Designing an antibody Fv against Immunity protein 50 from Gammaproteobacteria

Target sequence: MWFSNAIRNEQIKYMFNNEFDIRNIEFTGYEFHHHSLVTFSFICKNIPSVYPKKWENKGFNSISLILSMASIHSFESRGRKVGFICSPKIDSTHNASSIEIIHSDFHLSCNADFLTIEGITPGIDIRWD

Starting heavy (HC) and light (LC) variable domains, each numbered sequentially: VH: QVQLLESGAELARPGASVKLSCKASGYTFPYFLMQWVRQRPGQGLEWIGAILPIYDEIRYSQKFKGKATLTADTSSSTASMQLSSLASEDSAVYYCARVDLGTEYWGQGTSVTVSS VL: DIQMTQSPSSLSASLGGKVTITCKANQDIKKLLAWYQHKPGKGPRLLIYYSSNLGSGISSRFSGSGSGRDYSFSISNLEPEDAATYYCLQPGSSSRTFGGGTKLEIK

Computed backbone of the complex, before any changes:
């Protein structure tokens, strides 16, 4: 499972019944921080069958997923257009992590020591047609 | 400027413990991996372990599990390594280093001498 | 654990020349390999990361290459300050492994 060796994976383990599907999710962008971190932002429209009970009191139709990588060994990106559906390839071990994002002419690859799940939050996506 | 200032030389007896410190300045301490490396006289470099302070994530070389204990204090921007059950083979120069993509900063080294 | 075999252990070369040092891993490390220079009385200095990328402020006289298990590091146009011990390192979050080192002397 892509999250098994990620820092802060407890939300997926206990609130999502140890399952969170990252196939066919929208990649909305990445950002380098002064702290030697890069964050990757996604919107998931395929709502999992198990999710936190407190979300039931709010209307939501999408899930924001924010990942980060720390202690980066390599980073490459080509292309500028984001906002596309992709199935990011995440390989994570106890020793290293990688992400690859490919869509059309966009290609991003990052290798780092650590993968962290920064947040999984509900949202309402109101984009028209 | 990024600087790593290591504590002073240590002289210890076999079986004792010492605590080495590495005070960081010039960067946001919690967000960078801090590693520890040693060099015994006439030997190559050996990696001991590393700590990522923002998550308190600690990793050890198998050789140094039980020998080294890594900690970090974000309020003082200081990484520390305690070496326990010292033996003559632990006599070495010990370095701390901040890991970053394509840029690393190293302390000046701390000499530890274990004498019988 | 990953093991690194670095060769040669020592090397002599002339000013203005070129040297090449190799590291071989016991398994595929997917270009996750760095090269360091170490001089007595100073901390190590990162030269090359991720097999072939120059570190910040590092001269292009230094170069690295390789993939899979086999990696090479070269210094061209040797200068007197290149006399040092050089190490490869396989970096990772749970285990980082140095090669045995190569002592370079400049004649």
């Amino acid at each position: 499972m892509w999250f098994s060796n990620a820092i802060r994976n407890e939300q997926i383990k206990y609130m999502f019944n140890n399952e969170f599907d990252i196939r066919n999710i929208e990649f909305t962008g990445y950002e380098f921080h002064h702290h030697s971190l890069v964050t990757f932002s996604f919107i998931c429209k395929n709502i999992p069958s198990v999710y936190p009970k407190k979300w039931e009191n709010k209307g939501f139709n999408s899930i924001s997923l924010i990942l980060s990588m720390a202690s980066i060994h390599s980073f490459e990106s080509r292309g500028r257009k984001v906002g596309f559906i992709c199935s990011p390839k995440i390989d994570s071990t106890h020793n290293a992590s990688s992400i690859e994002i490919i869509h059309s002419d966009f290609h991003l690859s990052c290798n780092a020591d650590f993968l962290t799940i920064e947040g999984i939050t509900p949202g309402i996506d109101i984009r028209w047609d | 400027q990024v600087q790593l200032l290591e504590s002073g030389a240590e002289l210890a007896r076999p079986g004792a413990s010492v605590k080495l410190s590495c005070k960081a300045s010039g960067y946001t301490f919690p967000y960078f991996l801090m590693q520890w490396v040693r060099q015994r006289p006439g030997q190559g470099l050996e990696w001991i372990g590393a700590i990522l302070p923002i998550y308190d994530e600690i990793r050890y070389s198998q050789k140094f599990k039980g020998k080294a204990t890594l900690t970090a204090d974000t309020s003082s921007s200081t990484a520390s390594m305690q070496l326990s059950s010292l033996a003559s083979e632990d006599s070495a120069v010990y370095y701390c280093a901040r890991v970053d993509l394509g840029t690393e900063y190293w302390g000046q080294g701390t000499s530890v001498t274990v004498s019988s | 654990d990953i093991q690194m075999t670095q060769s040669p252990s020592s090397l002599s070369a002339s000013l203005g020349g070129k040297v090449t040092i190799t590291c071989k891993a016991n398994q595929d490390i997917k270009k996750l390999l760095a090269w360091y220079q170490h001089k007595p009385g100073k901390g190590p200095r990162l030269l090359i990361y991720y097999s072939s990328n120059l570190g910040s402020g590092i001269s292009s006289r230094f170069s690295g290459s390789g993939s899979g298990r086999d990696y090479s590091f070269s210094i061209s146009n040797l200068e007197p300050e290149d006399a040092a011990t050089y190490y490869c390192l396989q970096p990772g979050s749970s285990s980082r492994t140095f090669g045995g080192g190569t002592k370079l002397e400049i004649k």

All structures and binding changes here come from computational prediction, not laboratory measurement.

Step 1. HC Leu33 rests against the target's Ser71 and Phe114. What does HC L33S do?

Result: The modelled interface improves, and the mutation is kept. HC Ser33 still touches Phe114 and now hydrogen-bonds to Ser71. HC Gln35 gains a hydrogen bond to target Asp113, and HC Arg59 reaches target His94 and Asn95, while LC Leu32 and LC Ser93 give up some contacts. A small hydroxyl side chain probably suits Ser71 better and lets the neighbouring residues settle closer.

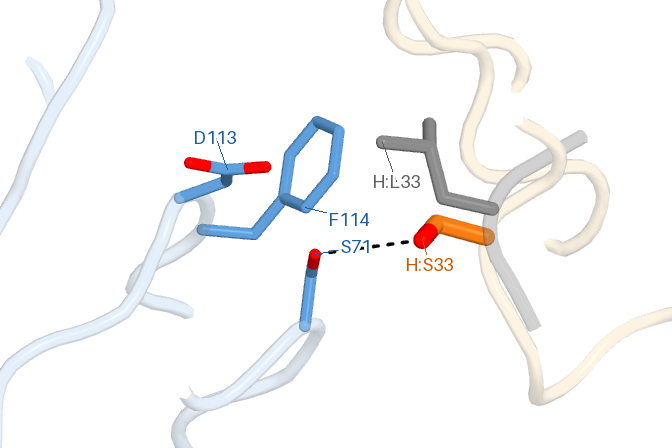
HC L33S beside target Ser71, Asp113 and Phe114, with the old side chain gray, the new one orange and target residues blue. Each close-up shows one of several predicted models, with close polar atoms joined by dashes; only those that persist from model to model count as bonds in the text.

Step 2. HC Leu52 contacts target Ala70 and Phe114, and HC Leu101 lies along target Ile72, His73 and Ser74. How does HC L52V + HC L101N fare?

Result: It underperforms the best design so far by a wide margin in silico and is dropped. The model cannot place this variant reliably, so there are no new contacts to read. Both mutations reduce nonpolar surface, but this step cannot apportion the loss between them.

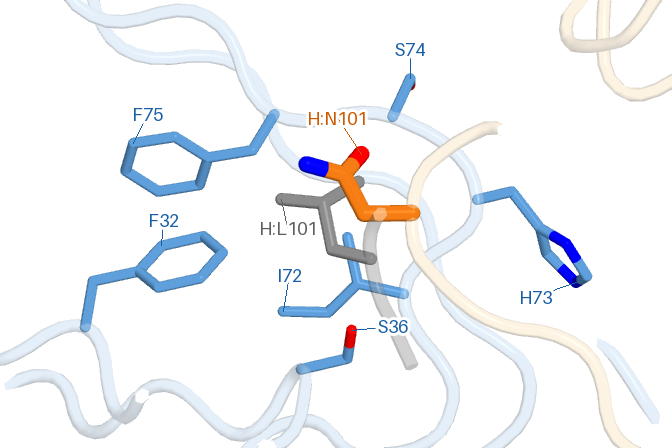
HC L101N with target Phe32, Ser36 and Ile72 through Phe75.

Step 3. HC Tyr55 packs against target Ile7, Arg8 and Thr116 and hydrogen-bonds to Glu118. What follows from HC Y55N?

Result: Predicted binding is far weaker, with no dependable bound structure, so the tyrosine stays. Asparagine can form hydrogen bonds, but it is probably too short to reach Glu118, and it has no ring to cover the surrounding side chains.

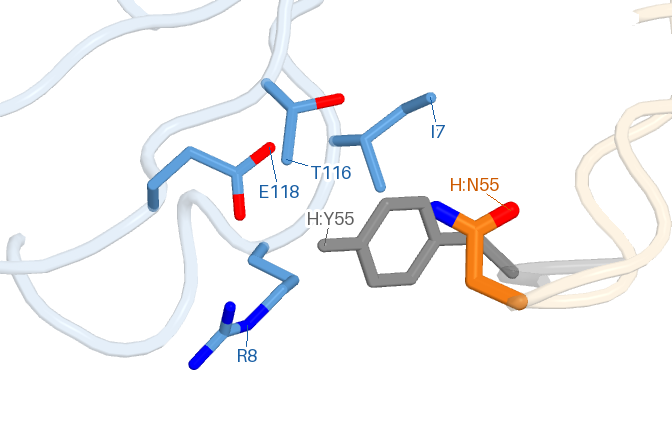
HC Y55N, laid onto the earlier design's pose, with target Ile7, Arg8, Thr116 and Glu118.

Step 4. What happens with HC L52V alone, at the leucine that touches target Ala70 and Phe114?

Result: The modelled interface deteriorates sharply, again leaving the binding mode uncertain, and leucine is retained. Valine is also hydrophobic, but it is shorter and branches next to the backbone, so it probably cannot fill the same space. This mutation could account for the loss in step 2, which leaves the effect of HC L101N unknown.

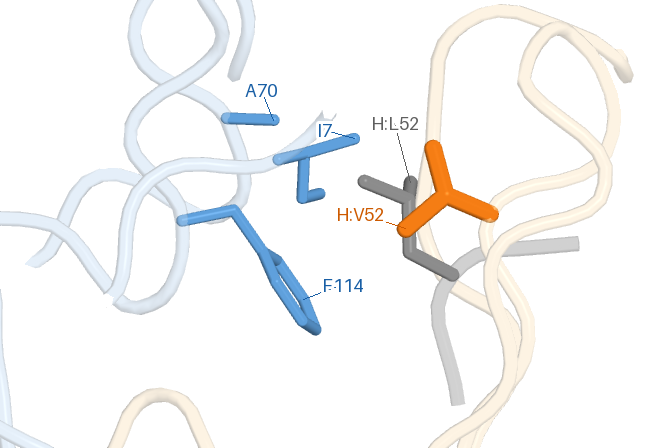
HC L52V with target Ile7, Ala70 and Phe114.

Step 5. HC Phe32 sits against target His35 and Ser36. Does HC F32W change anything?

Result: Predicted binding is essentially unchanged, and the mutation is not adopted. Tryptophan touches the same residues, and LC Leu32 regains contact with target His73. There seems to be room for the larger ring but little for it to gain.

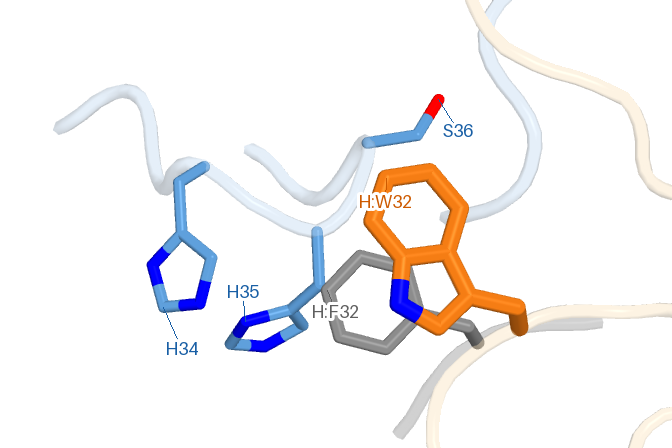
HC F32W with target His34, His35 and Ser36.

Step 6. HC Glu57 lies against target Ile7 and Phe114. What is the effect of the charge reversal HC E57K?

Result: The variant is predicted to bind more weakly and is set aside. Lysine keeps the same packing partners. HC Arg59 gains a hydrogen bond to the backbone of target Asp113, while LC Ser93 loses one to target Thr93. These contacts do not clearly explain the loss, although a positive charge may be unwelcome so near HC Arg59.

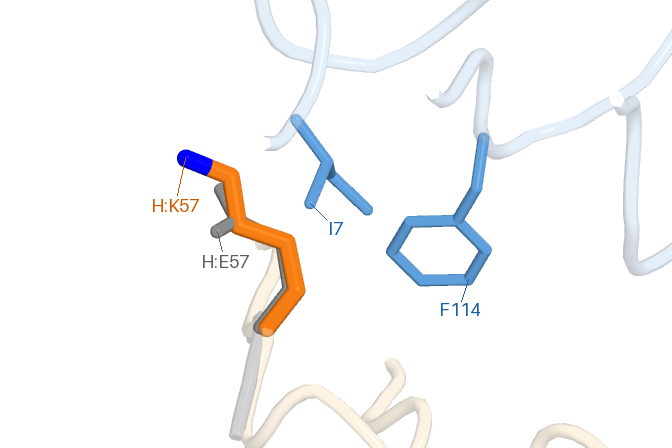
HC E57K with target Ile7 and Phe114.

Step 7. LC Arg96 forms a salt bridge with target Asp113. How does LC R96Y compare?

Result: It outperforms the best design so far in silico and is carried forward. LC Tyr96 both packs against and hydrogen-bonds to target His73 and Asp113, and HC Val99 comes into contact with target Ser71. The likely gain is that tyrosine keeps a polar link to Asp113 while also engaging His73, which appears to be worth more than the charge pair.

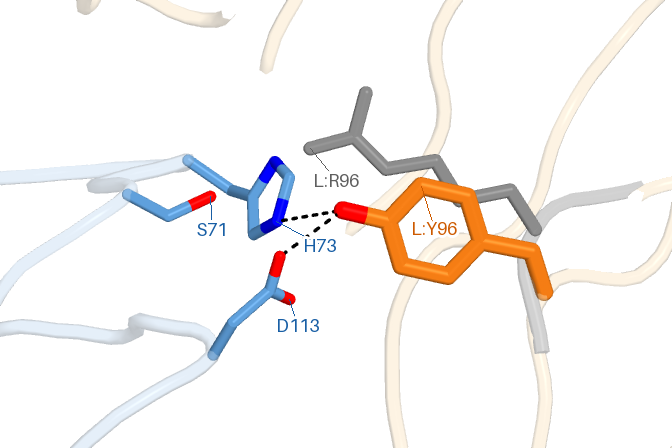
LC R96Y with target Ser71, His73 and Asp113.

Step 8. LC Asn53 has no consistent contact with the target, and LC Ser95 only grazes target Asn95. What comes of LC N53K + LC S95D?

Result: The pair is predicted to stabilize the complex, and both mutations are kept. LC Lys53 brushes target Glu76, LC Asp95 makes no lasting contact, and HC Val99 loses its contact with target Ser71. Attraction between the lysine and Glu76 is plausible, but the contacts are too faint to explain much, and neither mutation can be credited alone.

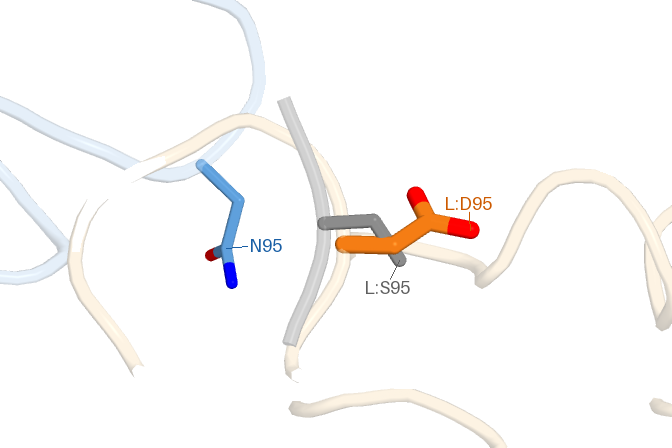
LC S95D with target Asn95.

Step 9. LC Gly92 makes only glancing contact with target Ala96. What does LC G92K do?

Result: Predicted binding is weaker, so glycine remains. The lysine hardly engages Ala96 either, though HC Val99 touches target Ser71 again. The long charged side chain finds no partner, and the loop may depend on glycine's backbone flexibility.

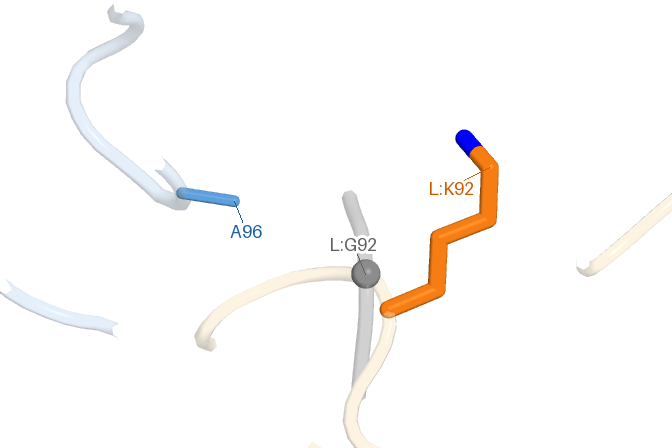
LC G92K with target Ala96.

Step 10. HC Ser33 hydrogen-bonds to target Ser71 and touches Phe114. What happens when HC S33L restores the starting residue in the present design?

Result: The reversion is predicted to destabilize the complex severely, with no reliable placement on the target, and serine stays. This agrees with step 1, but the effect is larger. Perhaps the mutations adopted since then, such as LC Tyr96 beside target Asp113, leave less room for leucine.

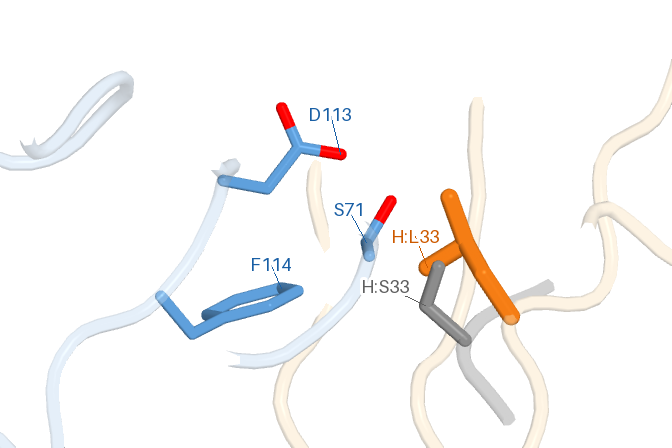
HC S33L with target Ser71, Asp113 and Phe114.

Step 11. LC Ser94 lightly touches target Thr93, His94 and Asn95. How does LC S94L fare?

Result: The modelled interface deteriorates, and the mutation is dropped. The backbone of LC Leu94 hydrogen-bonds to target Asn95, but its side chain finds no steady packing. A bulky hydrophobic group probably suits this polar loop poorly.

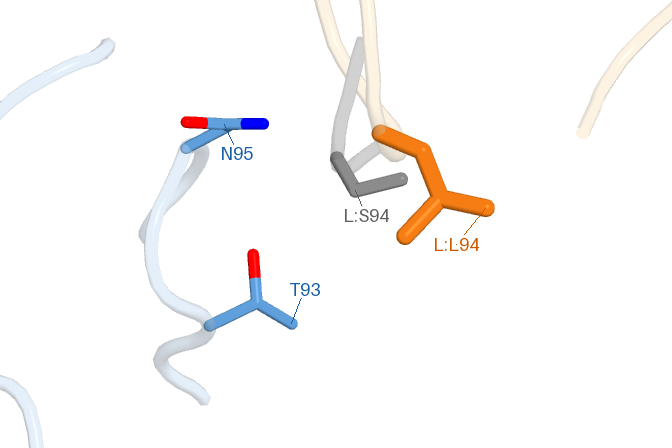
LC S94L with target Thr93 and Asn95.

Step 12. LC Leu32 now packs against target Asn111. What is the effect of LC L32V?

Result: This variant underperforms in silico, so leucine is kept. Valine still touches Asn111, and a lost partner therefore cannot be the reason. The shorter side chain may simply fit less snugly.

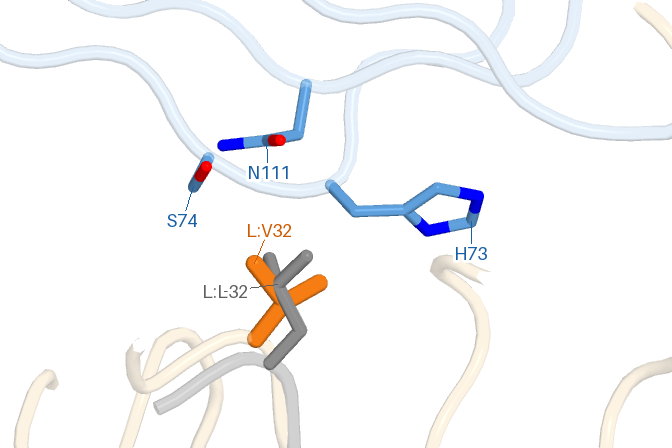
LC L32V with target His73, Ser74 and Asn111.

Step 13. HC Thr28 skims target His34, and LC Ser94 skims target Thr93, His94 and Asn95. What follows from HC T28A + LC S94L?

Result: The variant is predicted to bind much more weakly, and neither mutation is kept. HC Ala28 still grazes His34, while LC Leu94 packs against His94 and hydrogen-bonds to Asn95 through its backbone. The loss exceeds that from LC S94L alone, suggesting that HC T28A adds a cost, at least in this combination. The contacts do not show why.

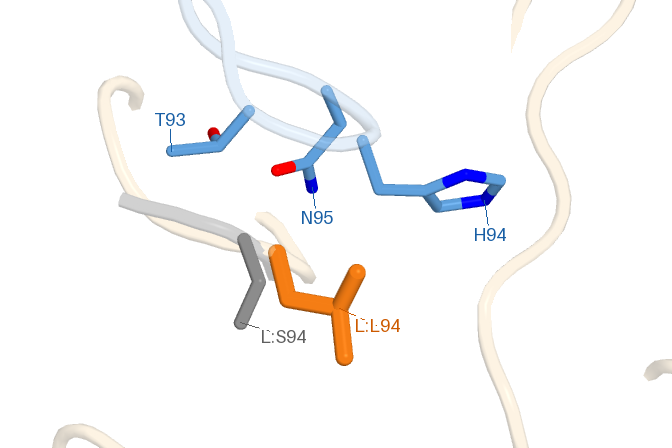
LC S94L with target Thr93, His94 and Asn95.

Step 14. HC Leu101 lies along target Ile72, His73 and Ser74, with a backbone-to-backbone hydrogen bond to Ile72, while LC Asp95 has no regular target contact. What does HC L101I + LC D95E do?

Result: The modelled interface holds about level, and the pair is not adopted. HC Ile101 keeps the packing but not the backbone bond, and LC Glu95 stays clear of the target. Both conservative mutations seem tolerated, though opposing effects could cancel.

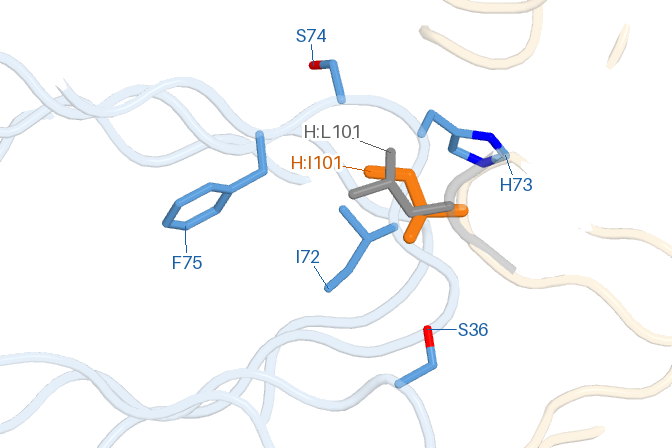
HC L101I with target Ser36 and Ile72 through Phe75.

The best design overall is the one from step 8, carrying HC L33S + LC N53K + LC S95D + LC R96Y. It far outperforms the starting design in silico, although its predicted interface is only moderately confident.

Final sequences: VH: QVQLLESGAELARPGASVKLSCKASGYTFPYFSMQWVRQRPGQGLEWIGAILPIYDEIRYSQKFKGKATLTADTSSSTASMQLSSLASEDSAVYYCARVDLGTEYWGQGTSVTVSS VL: DIQMTQSPSSLSASLGGKVTITCKANQDIKKLLAWYQHKPGKGPRLLIYYSSKLGSGISSRFSGSGSGRDYSFSISNLEPEDAATYYCLQPGSSDYTFGGGTKLEIK

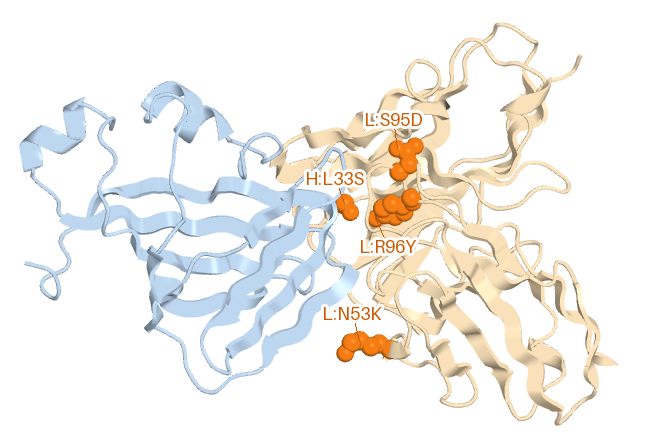
The whole final complex, with the target pale blue, the binder pale orange and side chains that differ from the start as orange spheres.

For this target, the predictions favor an interface centred on its Ala70 to Ser74 stretch and on Asp113 and Phe114. They favor a small hydroxyl side chain at HC 33 facing Ser71, a full-length leucine at HC 52 against Ala70 and Phe114, and tyrosine at LC 96 linking His73 and Asp113. Tyrosine at HC 55 covers target Ile7, Arg8 and Thr116 and reaches Glu118. In the final model, HC Gln35, HC Arg59 and LC Tyr50 add hydrogen bonds, though none was mutated.

There appears to be some latitude between phenylalanine and tryptophan at HC 32, and between leucine and isoleucine at HC 101. LC Lys53 and LC Asp95 are supported only as a pair. The predictions argue against shortening HC Leu52, HC Tyr55 or LC Leu32, against leucine at HC 33 or LC 94, and against lysine at HC 57 or LC 92. More tentatively, they also favor leaving HC Thr28 in place.